Mutating a helical minibinder against Janibacter carboxymethylenebutenolidase

A loop phenylalanine, flanked by methionines and prolines, marks the binding site on the target, a carboxymethylenebutenolidase from Janibacter. The binder is a 66-residue helical protein. All structures and outcomes here are computed, with each mutation's effect inferred from a predicted interface rather than measured.

Target sequence: MTTATPDERSTTAVEGGELPVELFLPAAGSGPGIVLFQEIFGVTGYIRSRARDLADLGYVVLVPESYWRLGSPVISEGMDGLEEAMGASNRLDWDQTVADAVAATRHLTQRSEVTGATGLVGFCFGGGLAWATAAVLADEGEAPAALVAYYGSQIPTLLDLAERVRSPQLHHWGNSDQFIPAEGVAAVEDAVTAAEDATFCRYDGAGHAFDNPSPAFHHAEASALAWPVTTDWLATHLAGTAGAS

Starting binder: KEPNWFAIFQVNMYLFILKHLGGEMKKEAEETGDLEKILKIFSDYSNVSPHMKEFIKEEYKKEKAK

Predicted starting complex, target first:
């Protein structure tokens, strides 16, 4: 299986340096924007494959390297790399990581290829990062037009931000998530009362990271069910459609 | 009072790793103290209060009982 390749590798200025970013362009060369945030494993083949999937739907997709301040370690996907990935994510300065994500989002929004609204999509760690980033942007009148979080692991720890995350938001959770208890998922759903539009999808039998194709995590049925809901959400809120829900 | 979701997530991920280690590696991890390694992870990345240590011990016991 061929790993997806970005159309551009560049950087954007942040505090203390240059944040590496990978850009995935649609065939038309322009369209609405999406910032896609990584899992604890880094910007992996899985993440690039999803970036390419979104670009093939007509979005200009930017993938920031959230681990750049750690030296962008290469971590094996799946069980072999899980302990190293935990360590990497725990070494991040969360506030600085959110600030970098905000900078990446502004960078994308300002690009000439982006001809419409911008949304945020994130997986696991990246779901929480997307959610926190949306809160900061909303405070500054720059709320993303759409937010999609797959099993956003940080979100239960961030519920004091709920009033600020007003973007139309879609959450996907596995009902057999081995890391995030059902009570934490319920707490997120209970806290999301300020959103203009919110949808919560749950998948029986699916564990954490069910969309990741690694044998340790993958749940093929849940992955296949969730993806069309995600693409419909993004089409509703980004691809030239009024913000109907 | 809100549960410590960060601590719960970290404990659950670590125990998941231990569950999937090979036989000898799993035995060695259990013999060197799973709980001590878990507590060290939190100590290395955040100050861990006595209340947090007790919470981590309780979550560890819940997961080991499964």
């Amino acid at each position: 299986m061929t790993t997806a390749t970005p159309d551009e590798r560049s950087t954007t200025a942040v505090e203390g340096g240059e944040l590496p970013v990978e850009l995935f362009l649609p065939a038309a060369g322009s369209g609405p924007g999406i910032v896609l945030f990584q899992e604890i494993f880094g910007v992996t083949g899985y993440i690039r494959s999803r970036a390419r999937d979104l670009a093939d739907l007509g979005y200009v997709v930017l993938v920031p390297e959230s681990y750049w301040r750690l030296g962008s370690p290469v971590i094996s996907e799946g069980m072999d790399g899980l302990e190293e990935a935990m360590g990497a994510s725990n070494r991040l300065d969360w506030d600085q990581t959110v600030a970098d994500a905000v900078a990446a989002t502004r960078h994308l929004t300002q690009r000439s290829e982006v001809t419409g609204a911008t949304g945020l999509v994130g997986f696991c760690f990246g779901g929480g990062l997307a959610w926190a980033t949306a809160a900061v942007l909303a405070d500054e009148g720059e709320a993303p037009a759409a937010l999609v979080a797959y099993y956003g692991s940080q979100i239960p720890t961030l519920l004091d931000l709920a009033e600020r995350v007003r973007s139309p938001q879609l959450h996907h959770w596995g009902n057999s998530d081995q890391f995030i208890p059902a009570e934490g998922v319920a707490a997120v759903e209970d806290a999301v009362t300020a959103a203009e539009d919110a949808t919560f999808c749950r998948y029986d039998g699916a564990g954490h990271a069910f969309d990741n194709p690694s044998p340790a995590f993958h749940h093929a049925e849940a992955s296949a069910l969730a993806w069309p809901v995600t693409t419909d959400w993004l089409a509703t809120h980004l691809a030239g459609t009024a913000g109907a829900s | 009072k809100e549960p410590n979701w960060f601590a719960i997530f970290q404990v659950n991920m670590y125990l998941f790793i231990l569950k999937h280690l090979g036989g000898e590696m799993k035995k060695e991890a259990e013999e060197t103290g799973d709980l001590e390694k878990i507590l060290k992870i939190f100590s290395d990345y955040s100050n861990v209060s006595p209340h947090m240590k007790e919470f981590i011990k309780e979550e560890y016991k819940k997961e080991k009982a499964k």

That phenylalanine is target F179, and the binder's first helix surrounds it with F9, N12, M13 and F16. At one end of this stretch, binder W5 lies against target P156 and P181; toward the other, binder I17 and H20 meet the target helix bearing M79, L82 and E83. Each round mutates the baseline, the best design so far. Mutated positions always belong to the binder, and the residues they contact belong to the target.

1. The opening round makes Q10N and G23D in the first helix, and N47R and E54D in the second. Only Q10 has a steady contact, a hydrogen bond to N90. The result is a large predicted gain, and this design becomes the baseline. N10 keeps the hydrogen bond, R47 forms a salt bridge with E83, and the unchanged binder residue H51 also hydrogen-bonds to E83. Engaging this carboxylate from the second helix plausibly explains the gain, though no mutation is tested alone.

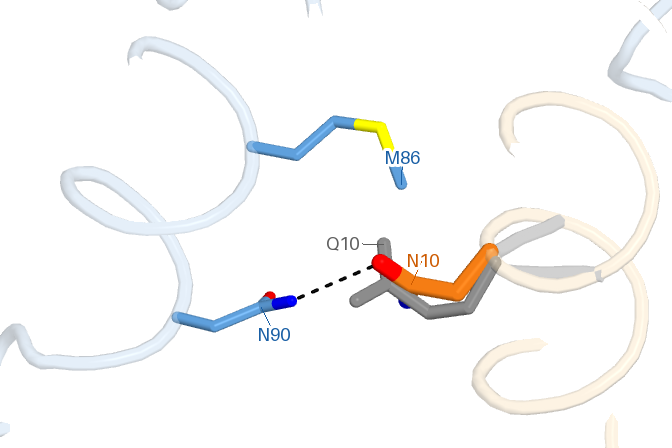
Q10N beside target M86 and N90, with the old side chain gray, the new one orange and target residues blue. Dashes in these pictures mark polar contacts in a single prediction; the discussion ignores those that don't recur across predictions.

2. F6E, F16P, R47Q and V48W come next. F16 rests against M79, L82, Q178 and F179, R47 pairs with E83, and F6 and V48 only graze the target. Predicted binding is greatly reduced. The model cannot place the variant reliably, perhaps because proline disrupts the contact helix while glutamine gives up the salt bridge.

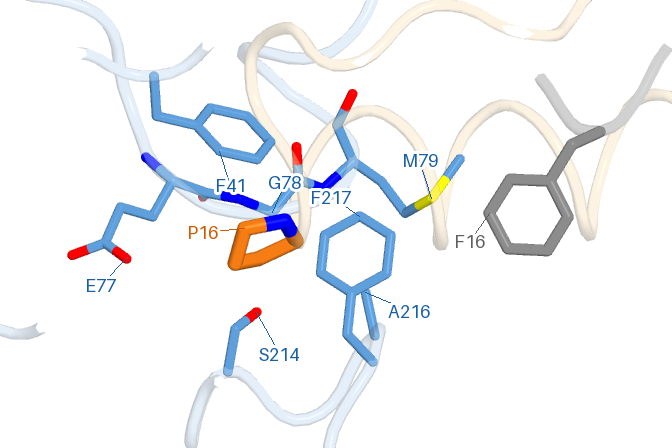
F16P, overlaid on the baseline pose, near target M79, A216 and F217.

3. F6V and F55A alter marginal contacts, while N12S changes the residue hydrogen-bonded to the backbone of F179, and I17K the one touching L82 and E83. Together they are predicted to impair binding severely, leaving the binder's position uncertain. Serine may be too short for the backbone bond, and lysine may suit L82 poorly despite the nearby E83.

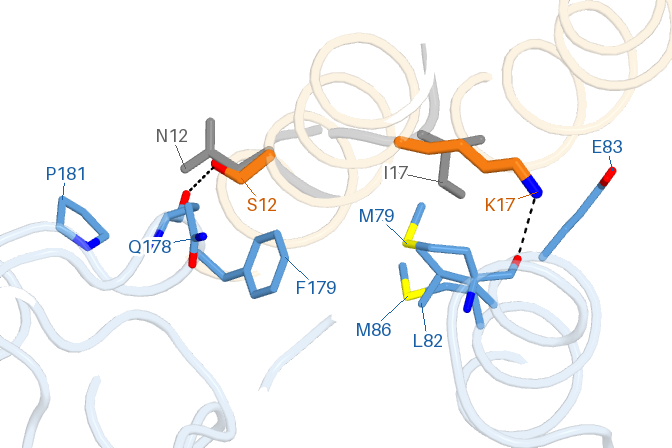
I17K and N12S with target L82, E83 and F179.

4. This round combines W5E, I8L, Y14M and F16L. W5 covers P156, P181, E183 and G184, I8 touches P181, Y14 meets M86, and F16 lies by L82 and F179. A large predicted loss follows, with no dependable docking. Three aromatic rings disappear at once, and glutamate at position 5 would bring negative charge toward E183.

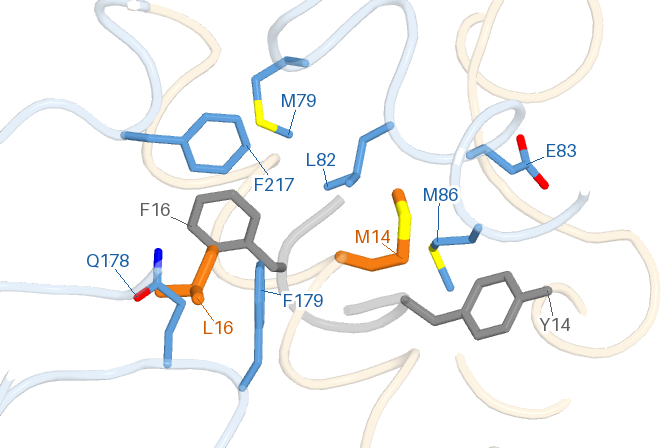
F16L and Y14M, overlaid on the baseline pose, with target L82, M86 and F179.

5. F9W, N12E and M13K all alter neighbors of F179, and V48S changes a slight contact with E83. F9 also touches S153 and I180, and M13 touches M86. Predicted binding falls sharply, and no clear arrangement emerges. The likely costs are charges in a largely nonpolar patch and a bulkier ring at position 9.

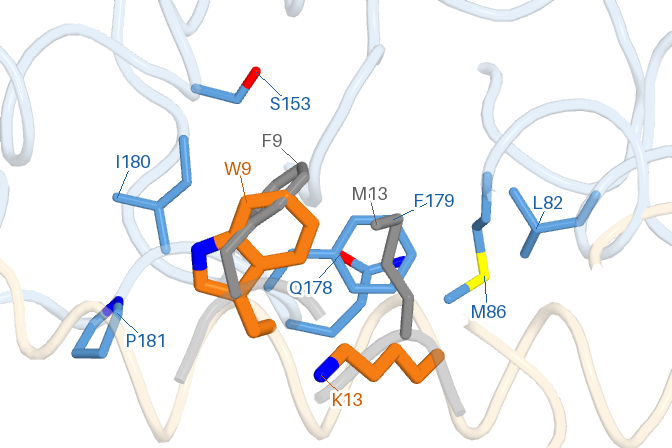
F9W and M13K, overlaid on the baseline pose, with target M86, S153 and F179.

6. N10L and N12L replace the asparagines bonded to N90 and F179, alongside Y14I next to M86 and V48Y near E83. The set produces a large predicted loss, and the complex is poorly defined. Leucine resembles asparagine in size, but its side chain can make neither hydrogen bond, which may account for the result.

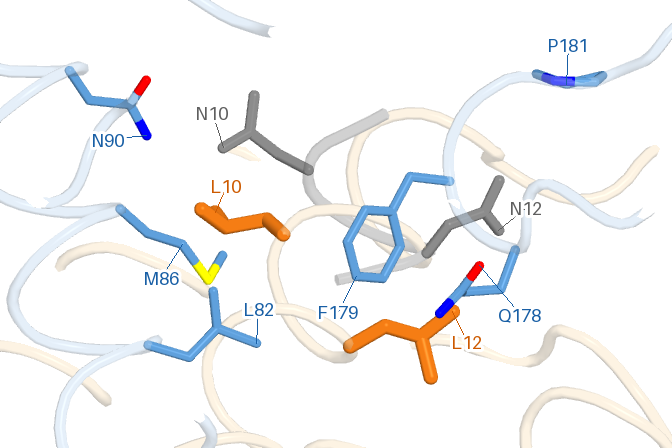
N12L and N10L, overlaid on the baseline pose, with target N90 and F179.

7. Y14G, F16K, H20I and R47Y change residues facing the target helix, at M86, L82, M79 and E83 respectively. They are predicted to impair binding greatly. Without a reliable placement the cause is open, but the variant sheds nonpolar surface and the salt bridge, and glycine tends to loosen a helix.

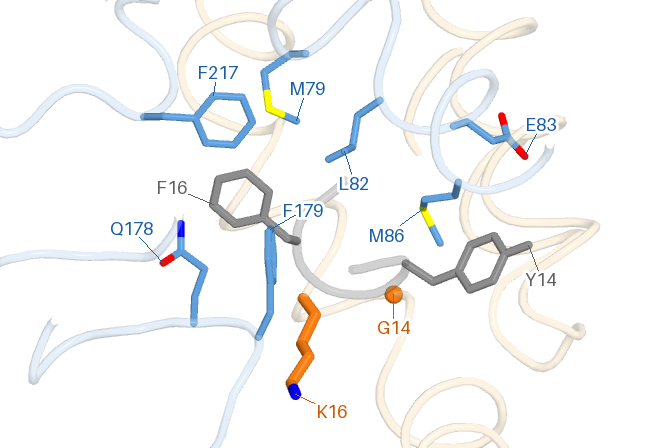
F16K and Y14G, overlaid on the baseline pose, with target M79, L82 and M86.

8. N12Y, M13Y and I17F put rings at positions touching F179, M86 and L82, while F55S changes a faint contact with N90. Predicted binding is much reduced, and the model settles on no convincing complex. The added bulk may crowd the interface, and the amide of N12 is gone.

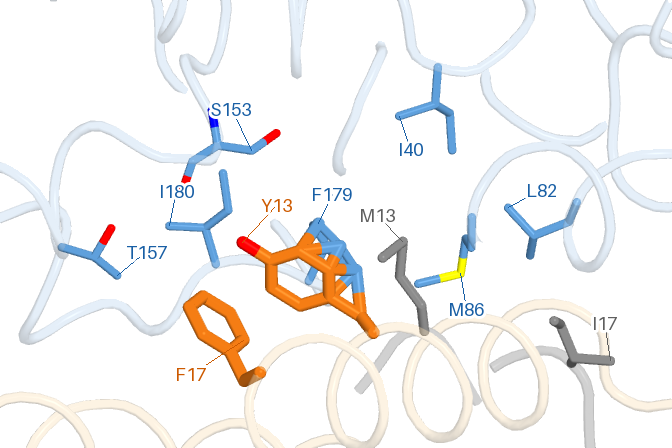
M13Y and I17F with target L82, M86 and F179.

9. W5L changes the residue spanning P156 and P181, H20Q the contact with M79, and R47Y and V48Y the pair near E83. The outcome is a large predicted loss with uncertain geometry. Leucine offers the prolines less surface than tryptophan, and tyrosine cannot supply arginine's charge; either could matter.

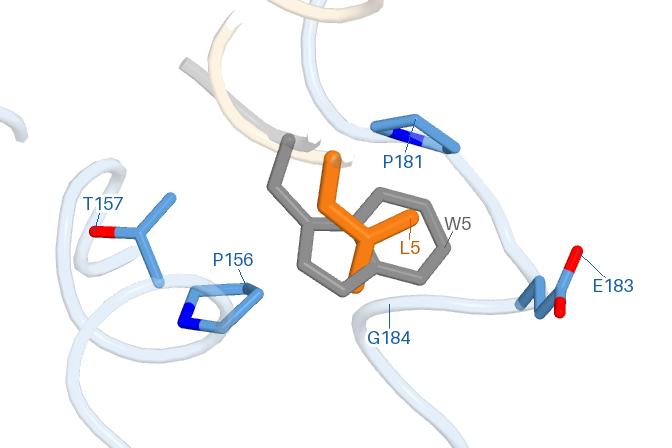
W5L with target P156, P181 and E183.

10. N10D and N12T modify the hydrogen bonds to N90 and F179, while F16Y and I17V modify the residues beside L82. Predicted binding drops steeply, and the binder has no trustworthy placement. Each change is chemically modest, so the interface may depend on a close fit, although the responsible position cannot be identified.

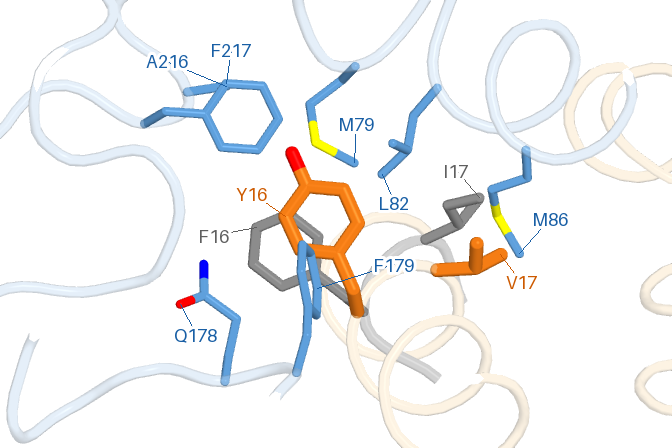
F16Y and I17V, overlaid on the baseline pose, with target M79, L82 and F179.

11. F6M, F9D, M13F and R47L affect, in turn, a marginal contact, two neighbors of F179 and the salt bridge to E83. This combination is predicted to impair binding heavily, leaving the docking unresolved. Burying aspartate against F179 and I180 is probably costly, and leucine cannot pair with E83.

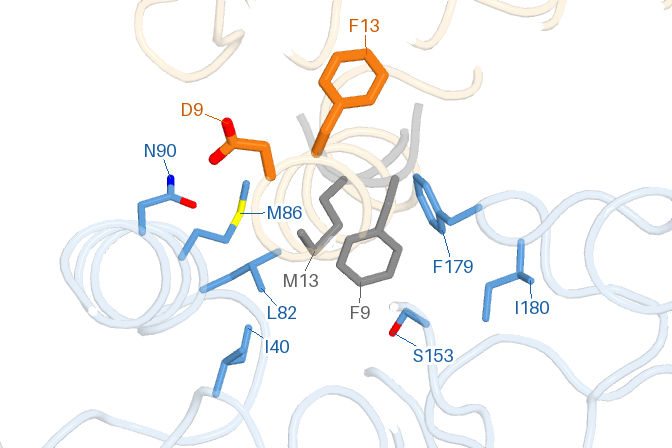
M13F and F9D with target M86, F179 and I180.

12. W5L and F6S change the proline contact and its peripheral neighbor, while N12Y and F16R change two residues against F179. A large predicted loss results, without a credible bound arrangement. Removing aromatic surface from both ends of the contact stretch, along with the N12 amide, may leave too little to hold it.

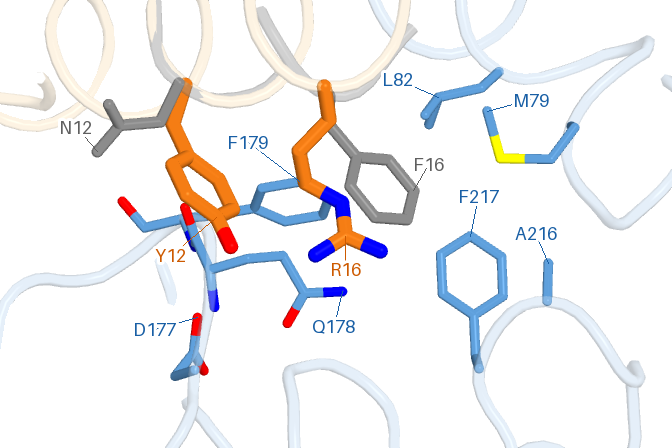
F16R and N12Y, overlaid on the baseline pose, with target L82, Q178 and F179.

13. K19E in the first helix joins S46Q, P50K and K57E in the second. None of the original residues has a steady target contact. Predicted binding is improved, and the variant becomes the baseline. The new side chains also stay clear of the target, but binder F6 now settles against N90. These contacts do little to explain the gain; replacing proline might steady the second helix.

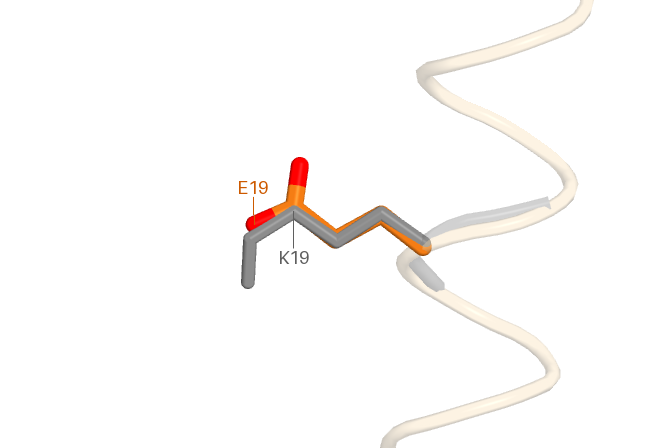
K19E, with no target residue close enough to be drawn.

14. F9H and M13F alter residues against F179, N10E the hydrogen bond to N90, and Y14E the contact with M86. Predicted binding is reduced. H9 hydrogen-bonds to S153 but loses I180, F13 additionally reaches I40 and L82, E10 keeps N90 and touches M86, and E14 stays against M86. Elsewhere, binder F6 loses its hold on N90, and H51 its bond to E83. The new contacts apparently fail to offset those lost and a more polar helix face.

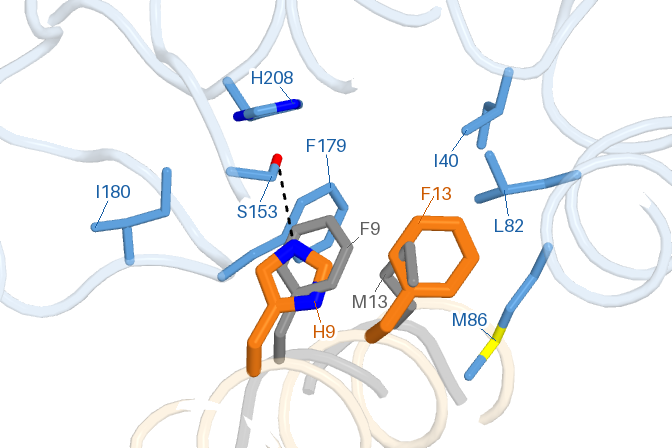
F9H and M13F with target I40, S153 and F179.

15. N12G, M13A, F16G and I17V shorten side chains lying against F179, M86 and L82. The predicted loss is large. G12 and G16 merely brush the target, A13 still meets M86 and F179, V17 retains only L82, and binder H20 gains a hydrogen bond to D80. Losing the backbone bond and the F16 ring probably outweighs that addition, and the glycines may weaken the helix.

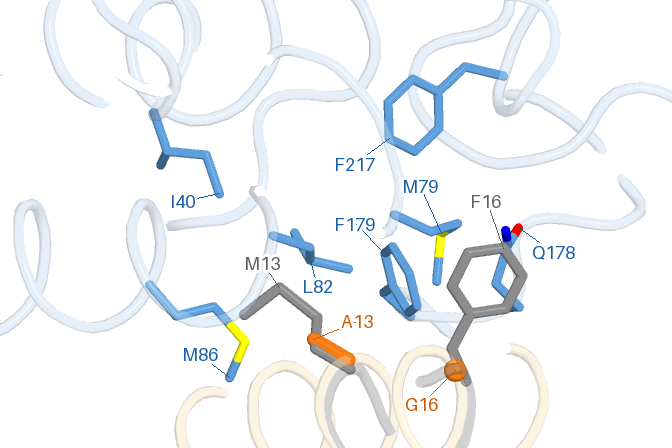
F16G and M13A with target L82, M86 and F179.

16. F6L changes the contact with N90, F9P and F16W the rings beside F179, and V48P a residue grazing E83. Predicted binding is far lower, and the model finds no secure placement. A proline in each helix could distort the fold, so little can be concluded about tryptophan at position 16.

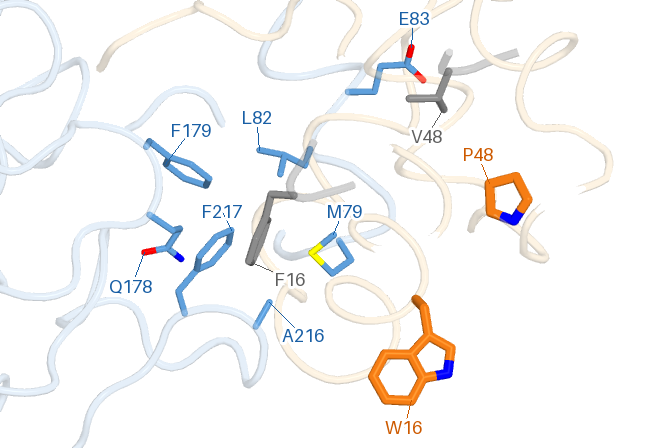
F16W and V48P, overlaid on the baseline pose, with target M79, E83 and F179.

17. H20K changes a contact with M79, while D23E, A29V and Y60D involve residues with no steady target contact. Predicted binding is essentially unchanged, and the baseline stands. K20 still lies against M79, and the others remain off the interface. Lysine's aliphatic stem presumably substitutes for the histidine ring at this edge.

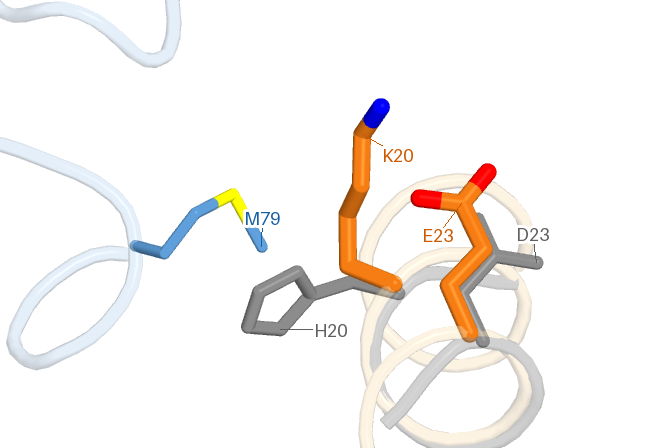
H20K and D23E near target M79.

18. M13Q changes the residue against M86 and F179, while K37I, F42Y and K50P fall at second-helix positions without steady contacts. They are predicted to impair binding strongly, and the pose becomes uncertain. Earlier baselines dock with P50, so a polar amide at position 13 is the more likely culprit, although effects on the binder's fold cannot be excluded.

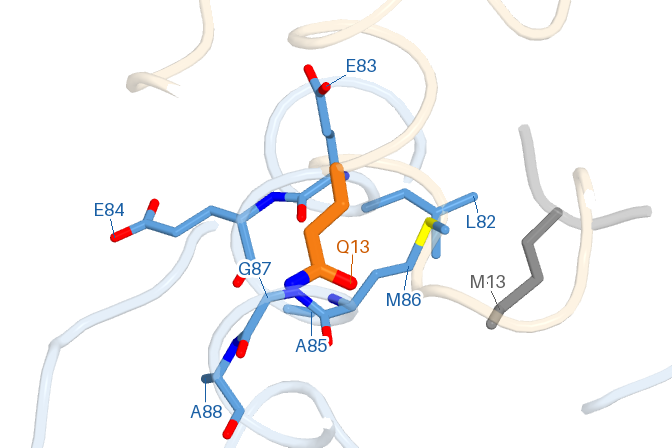
M13Q, overlaid on the baseline pose, near target L82, E83 and M86.

The best design is that of round 13, which carries Q10N, G23D, N47R and E54D from round 1 together with K19E, S46Q, P50K and K57E. Its interface is modelled with confidence, and it shows a large predicted gain over the start.

Final binder: KEPNWFAIFNVNMYLFILEHLGDEMKKEAEETGDLEKILKIFSDYQRVSKHMKDFIEEEYKKEKAK

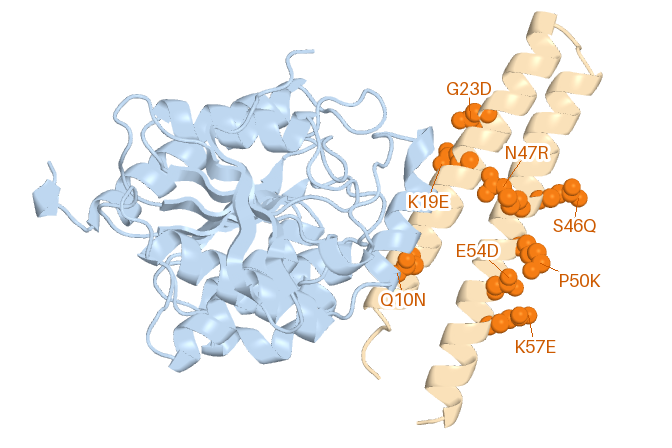
The final complex, with the target pale blue, the binder pale orange and side chains that differ from the start as orange spheres.

Because mutations always come in groups, the preferences of individual positions remain inferences. The predictions favor a nonpolar first-helix face around target F179, with binder F9 and F16 as aromatic contacts and a flexible methionine at position 13. Binder W5 supplies a broad ring for target P156 and P181, supported by I8, while Y14 and I17 cover target M86 and L82. Asparagines at binder positions 10 and 12 provide hydrogen bonds to target N90 and the F179 backbone. From the second helix, the favored design engages target E83 with the positive charge of R47 and a hydrogen bond from H51.

Binder position 20 tolerates lysine, and several positions off the interface accept substitution, sometimes with a predicted gain. The predictions disfavor combinations that put charged or polar groups into the nonpolar center, strip or crowd its side chains, remove the N12 amide or the R47 charge, or introduce proline or glycine along the contact helix.